# Mutating a minibinder against a PAS domain

The target is a PAS domain-containing protein from Alphaproteobacteria.

Target sequence: METYSSLNAAGKFEALLAYWLRLKEEEGGVPRRSNLNPVAIRDLLPFVFLMERRAPDDLLVRLSGTALDAISPMPMTGANYLDLCPDETRDMVADMVTTVLMTPCGHRFKREATFQNGKSHEITTLSLPMTSEQGECRYIVGVSASKTDLMPANIQPGRYVAVKVLQSEFVDLGYGLPDAAK

Starting binder sequence: MIQLRLEAEDSSARYLASDADEARDFAEKILEAFDEDPITEVAVVDGDRVRILDDEDIDAEEARREIEEVLDR

Structure prediction before any mutation:
Amino acid sequence: METYSSLNAAGKFEALLAYWLRLKEEEGGVPRRSNLNPVAIRDLLPFVFLMERRAPDDLLVRLSGTALDAISPMPMTGANYLDLCPDETRDMVADMVTTVLMTPCGHRFKREATFQNGKSHEITTLSLPMTSEQGECRYIVGVSASKTDLMPANIQPGRYVAVKVLQSEFVDLGYGLPDAAK
Amino acid sequence: MIQLRLEAEDSSARYLASDADEARDFAEKILEAFDEDPITEVAVVDGDRVRILDDEDIDAEEARREIEEVLDR
């Protein structure tokens, strides 16, 4: 029996990565944000986000799927993503985004997020770089999955109050991985 | 910035575009993605120019026309 609810986090991540790699092959480099086609990723859209890095401390959410909005304190589109993070993780997240865009590389980030209502959820995110029309690498397209899809539809979890990092790894997209010695 | 919201029975897209050309491009792609679903809401906001349609089945041509009315002005 196959439904979208039976796709695990790995299946969603593989689908987005495969799509991104197809765009890379077609464009000959890190894909342009304008070539992101919702038709091609229709089944992923509830779980997809797009961020624009306008400045090191400004990660504007340009697109946010409805499943992601259901676990956020507010609809994310239009917000600075860093303002949604707990204060203690803000700089770490900004640094991870910089690494994704500058290398460029992918990033898989698994964490346990605790909300104001006291409940915790394990969330894994795959983030991939994209370019502006001028070729500047300044967009992140990504997909997030929760270990549990049991977030009640009528209960808002509140804002994030804590994040515990469980796993953080960069993904080689054909340009190598970050190297602190370099 | 221009806000777009398109909802269908099983799908939803919310997007923040930097200009009208970007908004048109995204809207066309989303309308194509939702081609087989009845569209139940179309909203476009550009500053004080606002258009919101809420119905049981907005066809794609009507949605496209309403979006362009805001963007073309």

All structures and binding effects described here are inferred by computation, and none has been measured.

## The second strand and its surroundings

The first mutant combines Y15F, L16G and D37L. On the binder's second strand, Y15 hydrogen-bonds to target R33 and lies against target R62 and L63. Its neighbour L16 touches target L60 and R62 and pairs with the latter's backbone, while binder loop residue D37 has no stable contact. The mutant is predicted to bind worse than the start and yields no reliable model of the complex. Losing the tyrosine hydroxyl or putting flexible glycine into this strand could each be responsible.

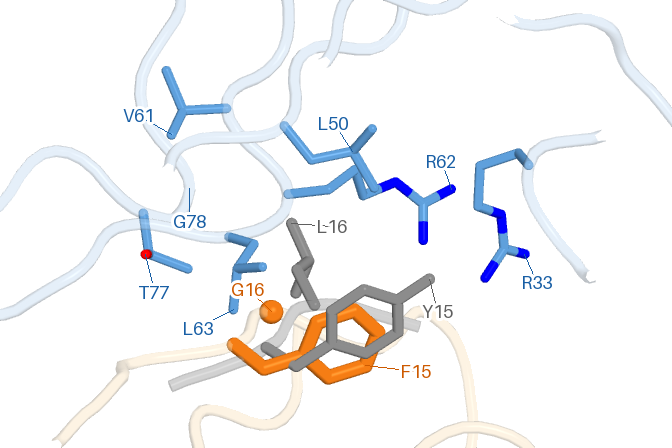
Y15F and L16G are shown near target R33, R62 and L63, with old side chains gray, new ones orange and target residues blue. These views use one predicted model apiece and draw its polar contacts as dashes; the description keeps to bonds found in a majority of the models.

Next come A17V on the same strand and D25N on the first helix, where the original residues only graze target R62 and S34, respectively. This pair scores below the starting design, which remains the current lead. No dependable bound structure emerges, and such marginal contacts do not explain the loss.

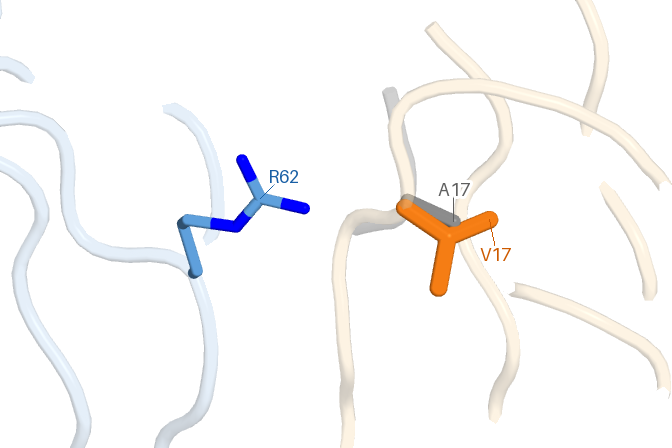
A17V is shown beside target R62.

Y15E alone replaces the tyrosine that reaches target R33, R62 and L63. It is predicted to be deleterious and is dropped, with the binder's placement again uncertain. Glutamate might seem a good partner for nearby arginines, but its charge apparently cannot substitute for the ring's packing surface and the hydroxyl's reach.

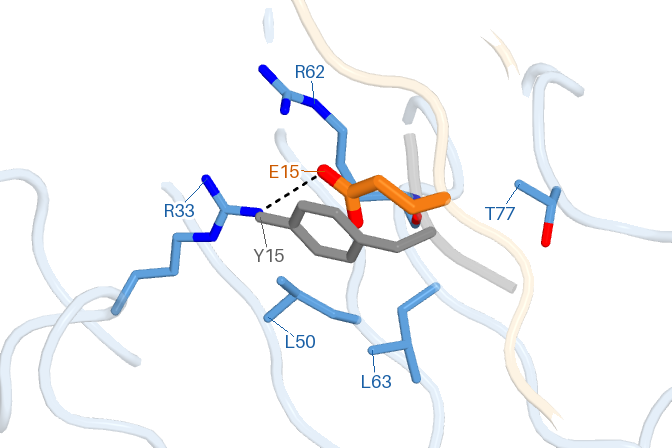
Y15E is shown with target R33, R62 and L63.

S12G, S18D and A60K arrive together. In the binder, strand residue S12 rests on target T66, loop residue S18 brushes target R62, and A60 on the second helix has no lasting contact. The mutant is predicted to bind far better and becomes the current lead.

Binder G12 now hydrogen-bonds backbone to backbone with target T66, as does binder R14 with target S64. Binder D18 forms a salt bridge to target R62, which loses its bridge to binder E22. Binder S11 and A13 gain packing against target P46 and L45, while the new lysine stays out of contact. Glycine may let the strand settle closer while aspartate anchors its far end, although no mutation can be credited individually.

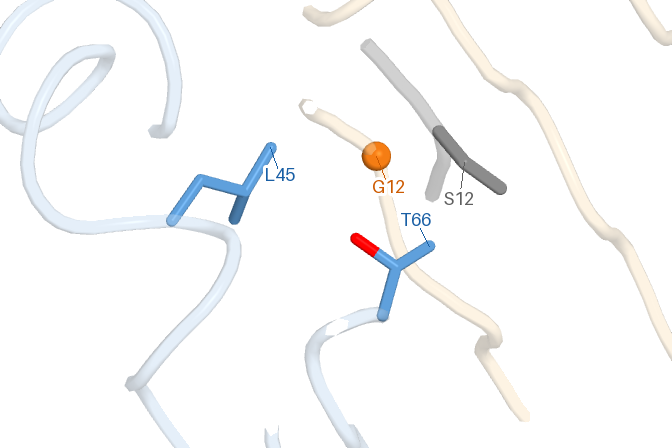
S12G is shown with target L45 and T66.

## The loops and the strand's side chains

D59T alters a binder loop residue that has no persistent target partner. It is expected to enhance affinity and joins the current lead. The threonine makes no contact either, but the interface shifts: binder I30 meets target L45, binder A33 meets target P38, and binder D35 forms a salt bridge with target R42. Binder S11 lets go of target P46, and binder A33 and F34 give up contacts with target R42. The effect is presumably indirect.

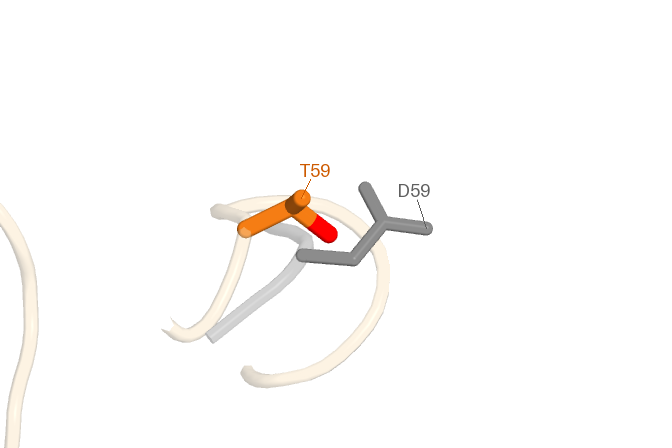
D59T is shown with no target residue close enough to draw.

E9P puts proline in the loop before the second strand, where the glutamate does not engage the target. The change is predicted to be neutral and is not kept. Proline gains no contact, and the loop seems to tolerate its rigidity.

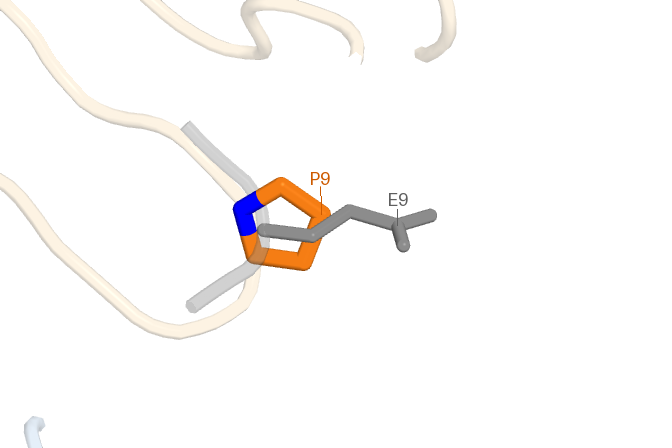
E9P is shown without any target residue in drawing range.

R14S shortens a strand residue that forms a salt bridge with target D69, leans on target P75 and T77, and pairs with the backbone of target S64. It scores about level with the current lead, so arginine stays. Serine preserves the pairing and adds a backbone hydrogen bond with target T77, suggesting that the main chain matters more here than the charge.

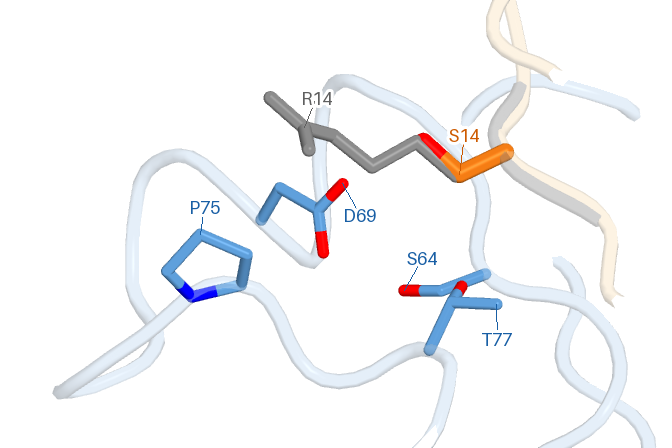
R14S is shown among target S64, D69, P75 and T77.

E9A is paired with T59D, which restores the earlier aspartate. Neither loop position has a steady hold on the target. The pair is expected to hurt binding and is discarded. The new residues also lack partners, but the contact shifts seen with D59T all reverse. That pattern, along with the tolerance of E9P, points to T59D as the likelier cause.

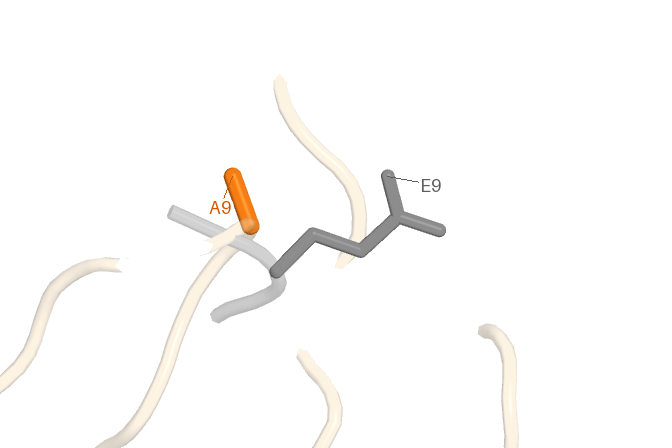
E9A is shown with no target residue near enough to include.

L16I rearranges the branching of a side chain that sits against target L60, at a position whose backbone pairs with target R62. Predicted binding is essentially unchanged, and leucine is retained. Isoleucine keeps the backbone bonds and trades target L60 for target T77 and G78, so a similar hydrophobic residue can apparently find equivalent packing.

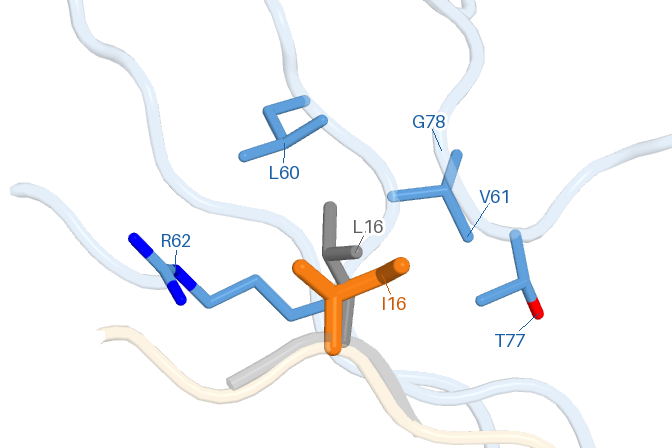
L16I is shown with target L60, R62, T77 and G78.

D18P and D35K replace the binder loop aspartates that form salt bridges with target R62 and R42, respectively. The mutant is predicted to bind worse and is set aside. Proline only skims target R62, lysine finds no partner, and binder I30 and A33 lose their packing on target L45 and P38. Removing negative charge beside these arginines is a plausible cause, though proline may also strain its loop.

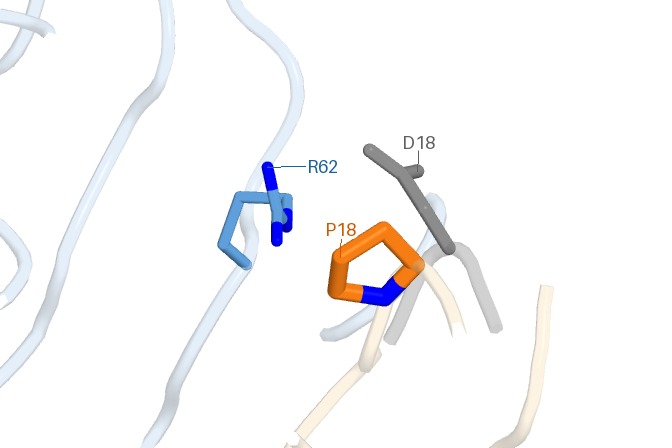
D18P is shown next to target R62.

A17S and D37A change a strand residue at the edge of target R62 and a loop residue without a regular contact. Together they are predicted to be beneficial, and both enter the current lead. Their own contacts stay as they were, but binder L16 and A33 gain packing on target R62 and R42, while binder I30 leaves target L45. A subtle reseating may underlie the gain, which cannot be assigned to either mutation.

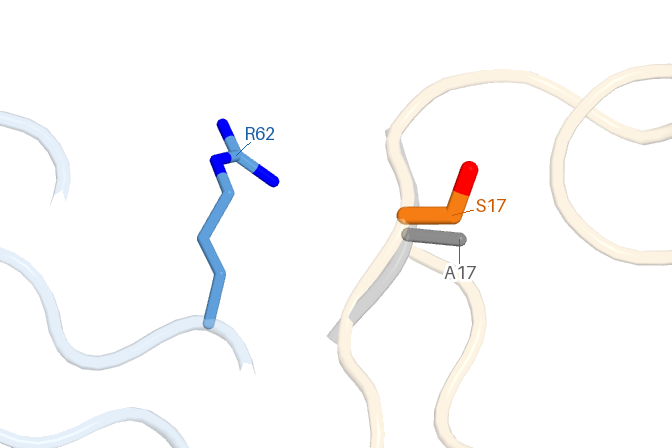
A17S is shown alongside target R62.

R14S returns in this new background, where the arginine still contacts target S64, D69, P75 and T77. Again it is predicted to be neutral and is not adopted. Serine keeps the backbone pairing with target S64 and both touches and hydrogen-bonds to target T77, perhaps offsetting the lost salt bridge.

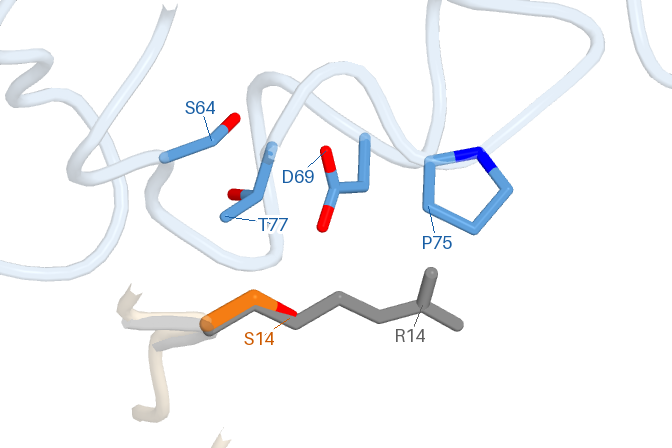
R14S is shown with target S64, D69, P75 and T77.

The same R14S mutation is then combined with D46Y on the third strand and E61D on the second helix, two positions that do not engage the target. This mutant scores about the same as the current lead, which stands. Serine behaves as before, binder Y15 picks up packing on target R62, and the other new residues remain uninvolved, which probably explains their lack of effect.

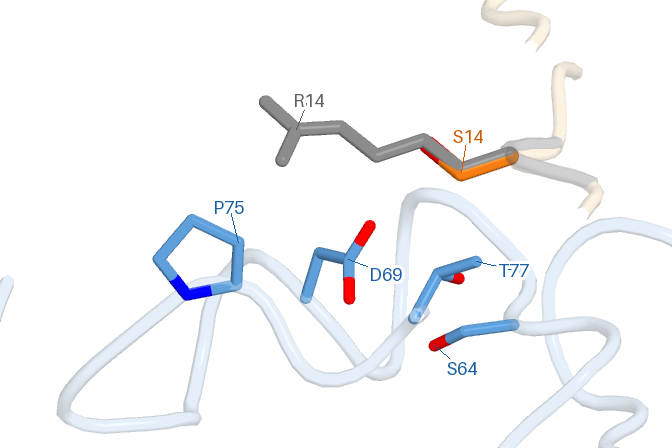
R14S is shown facing target S64, D69, P75 and T77.

## The first helix and the strand beside it

F34Q replaces a phenylalanine on the first helix that makes only glancing contact with target L45. It is expected to reduce affinity sharply and is rejected. Glutamine has no stable target contact, but so small a change hardly accounts for so large a loss. The ring may instead support the binder's own core and hold the helix in position.

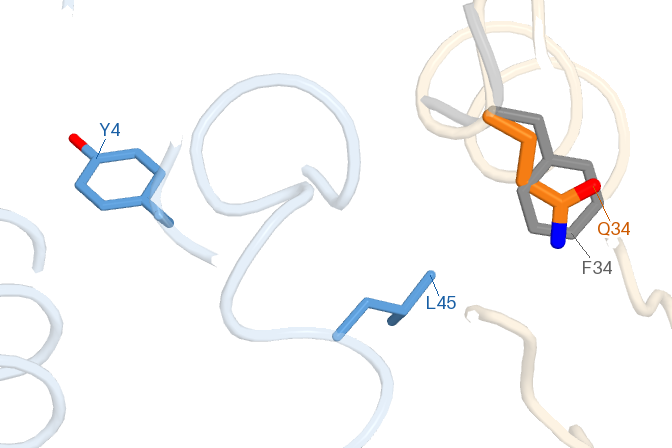
F34Q is shown with target Y4 and L45.

Another mutant carries D10E, Y15F and D35P. Beforehand, binder D10 lightly touches target Y4 and P46, binder Y15 hydrogen-bonds to target R33 and rests on target L63, and binder D35 pairs with target R42. The combination scores far below the current lead and is dropped. Phenylalanine keeps target L63 but cannot make the hydrogen bond, and proline forfeits the salt bridge. New contacts, including a backbone hydrogen bond from binder E10 to target T66, evidently do not compensate. The missing hydroxyl is a suspect, although Y15F is never tested alone.

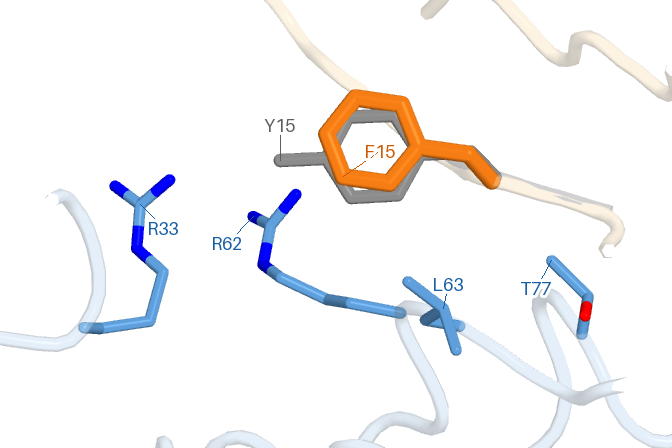
Y15F is shown with target R33, R62, L63 and T77.

F26W enlarges a helix residue nestled against target P38 and L63. It is expected neither to help nor to hurt, so phenylalanine remains. Tryptophan keeps both partners and reaches target L36, while binder I30 loses target P38 and binder D35 loses its bridge to target R42. The site seems to accommodate a larger ring, with gains and losses roughly cancelling.

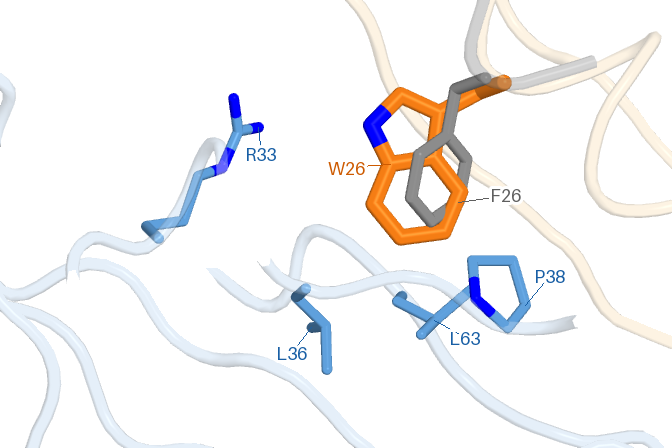
F26W is shown among target R33, L36, P38 and L63.

A8T changes a first-strand residue with no consistent target contact. It is predicted to be neutral and is left out. Threonine makes no contact either, while target R42 exchanges its salt bridge with binder D35 for a hydrogen bond to the backbone of binder A33. That bridge therefore looks replaceable.

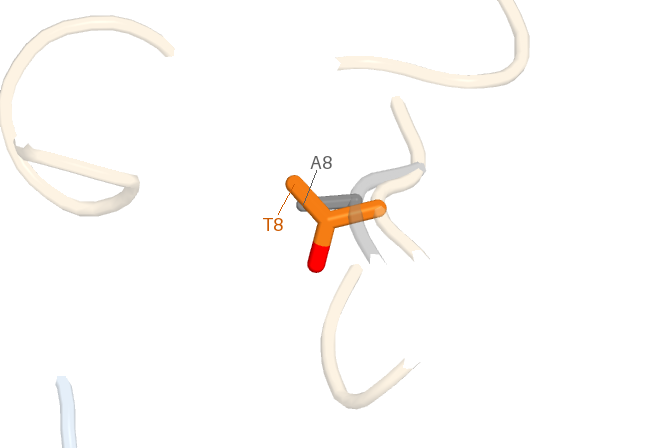
A8T is shown with no target residue close enough to appear.

D10P and L16Q alter the loop residue that skirts target Y4 and P46 and the leucine lying against target L60 and R62. The mutant is predicted to bind far worse and is not kept. Proline only brushes target P46 and T66, while glutamine retains the backbone bonds to target R62 but loses the side-chain packing. Given that isoleucine is tolerated, this suggests a need for hydrophobic bulk, though proline may share the blame.

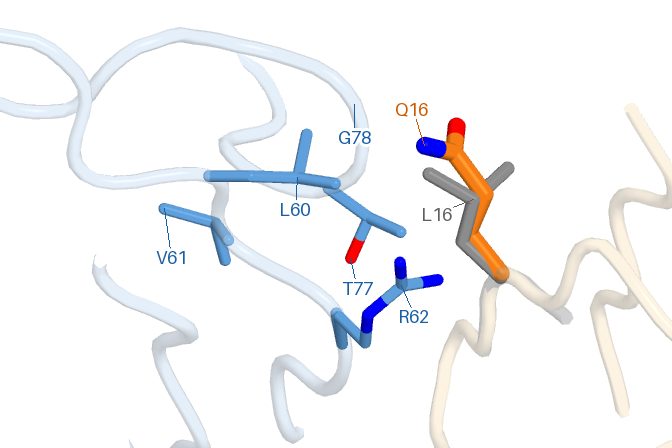
L16Q is shown with target L60, R62, T77 and G78.

## The whole interface

The best design carries S12G, A17S, S18D, D37A, D59T and A60K. It is predicted to bind far better than the start, with a confidently modelled interface.

Final binder sequence: MIQLRLEAEDSGARYLSDDADEARDFAEKILEAFDEAPITEVAVVDGDRVRILDDEDITKEEARREIEEVLDR

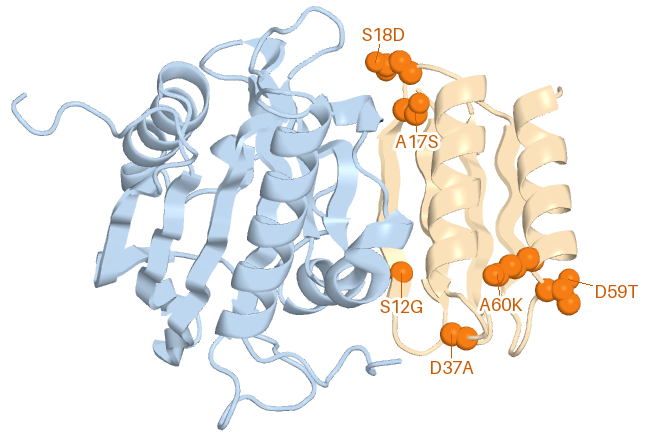
The final complex is shown with the target pale blue, the binder pale orange and side chains that differ from the start as orange spheres.

The predictions favor a binder strand whose backbone at positions 12, 14 and 16 pairs with target T66, S64 and R62. Along it, they favor glycine at 12, tyrosine at 15 for target R33 and L63, and leucine or isoleucine at 16, followed by aspartate at 18 for target R62. The support for glycine and aspartate comes from combined mutations. Binder position 14 accepts either arginine or serine.

On the binder's first helix, which covers target P38, V39 and R42, the models favor an aromatic ring at 26 and phenylalanine at 34. They also prefer threonine to aspartate at binder position 59, away from the interface. The clearest changes to avoid are glutamate at 15 and glutamine at 34. With less certainty, the predictions also argue against removing the hydroxyl at 15, placing glycine or glutamine at 16, and stripping the acidic side chains from 18 and 35 together.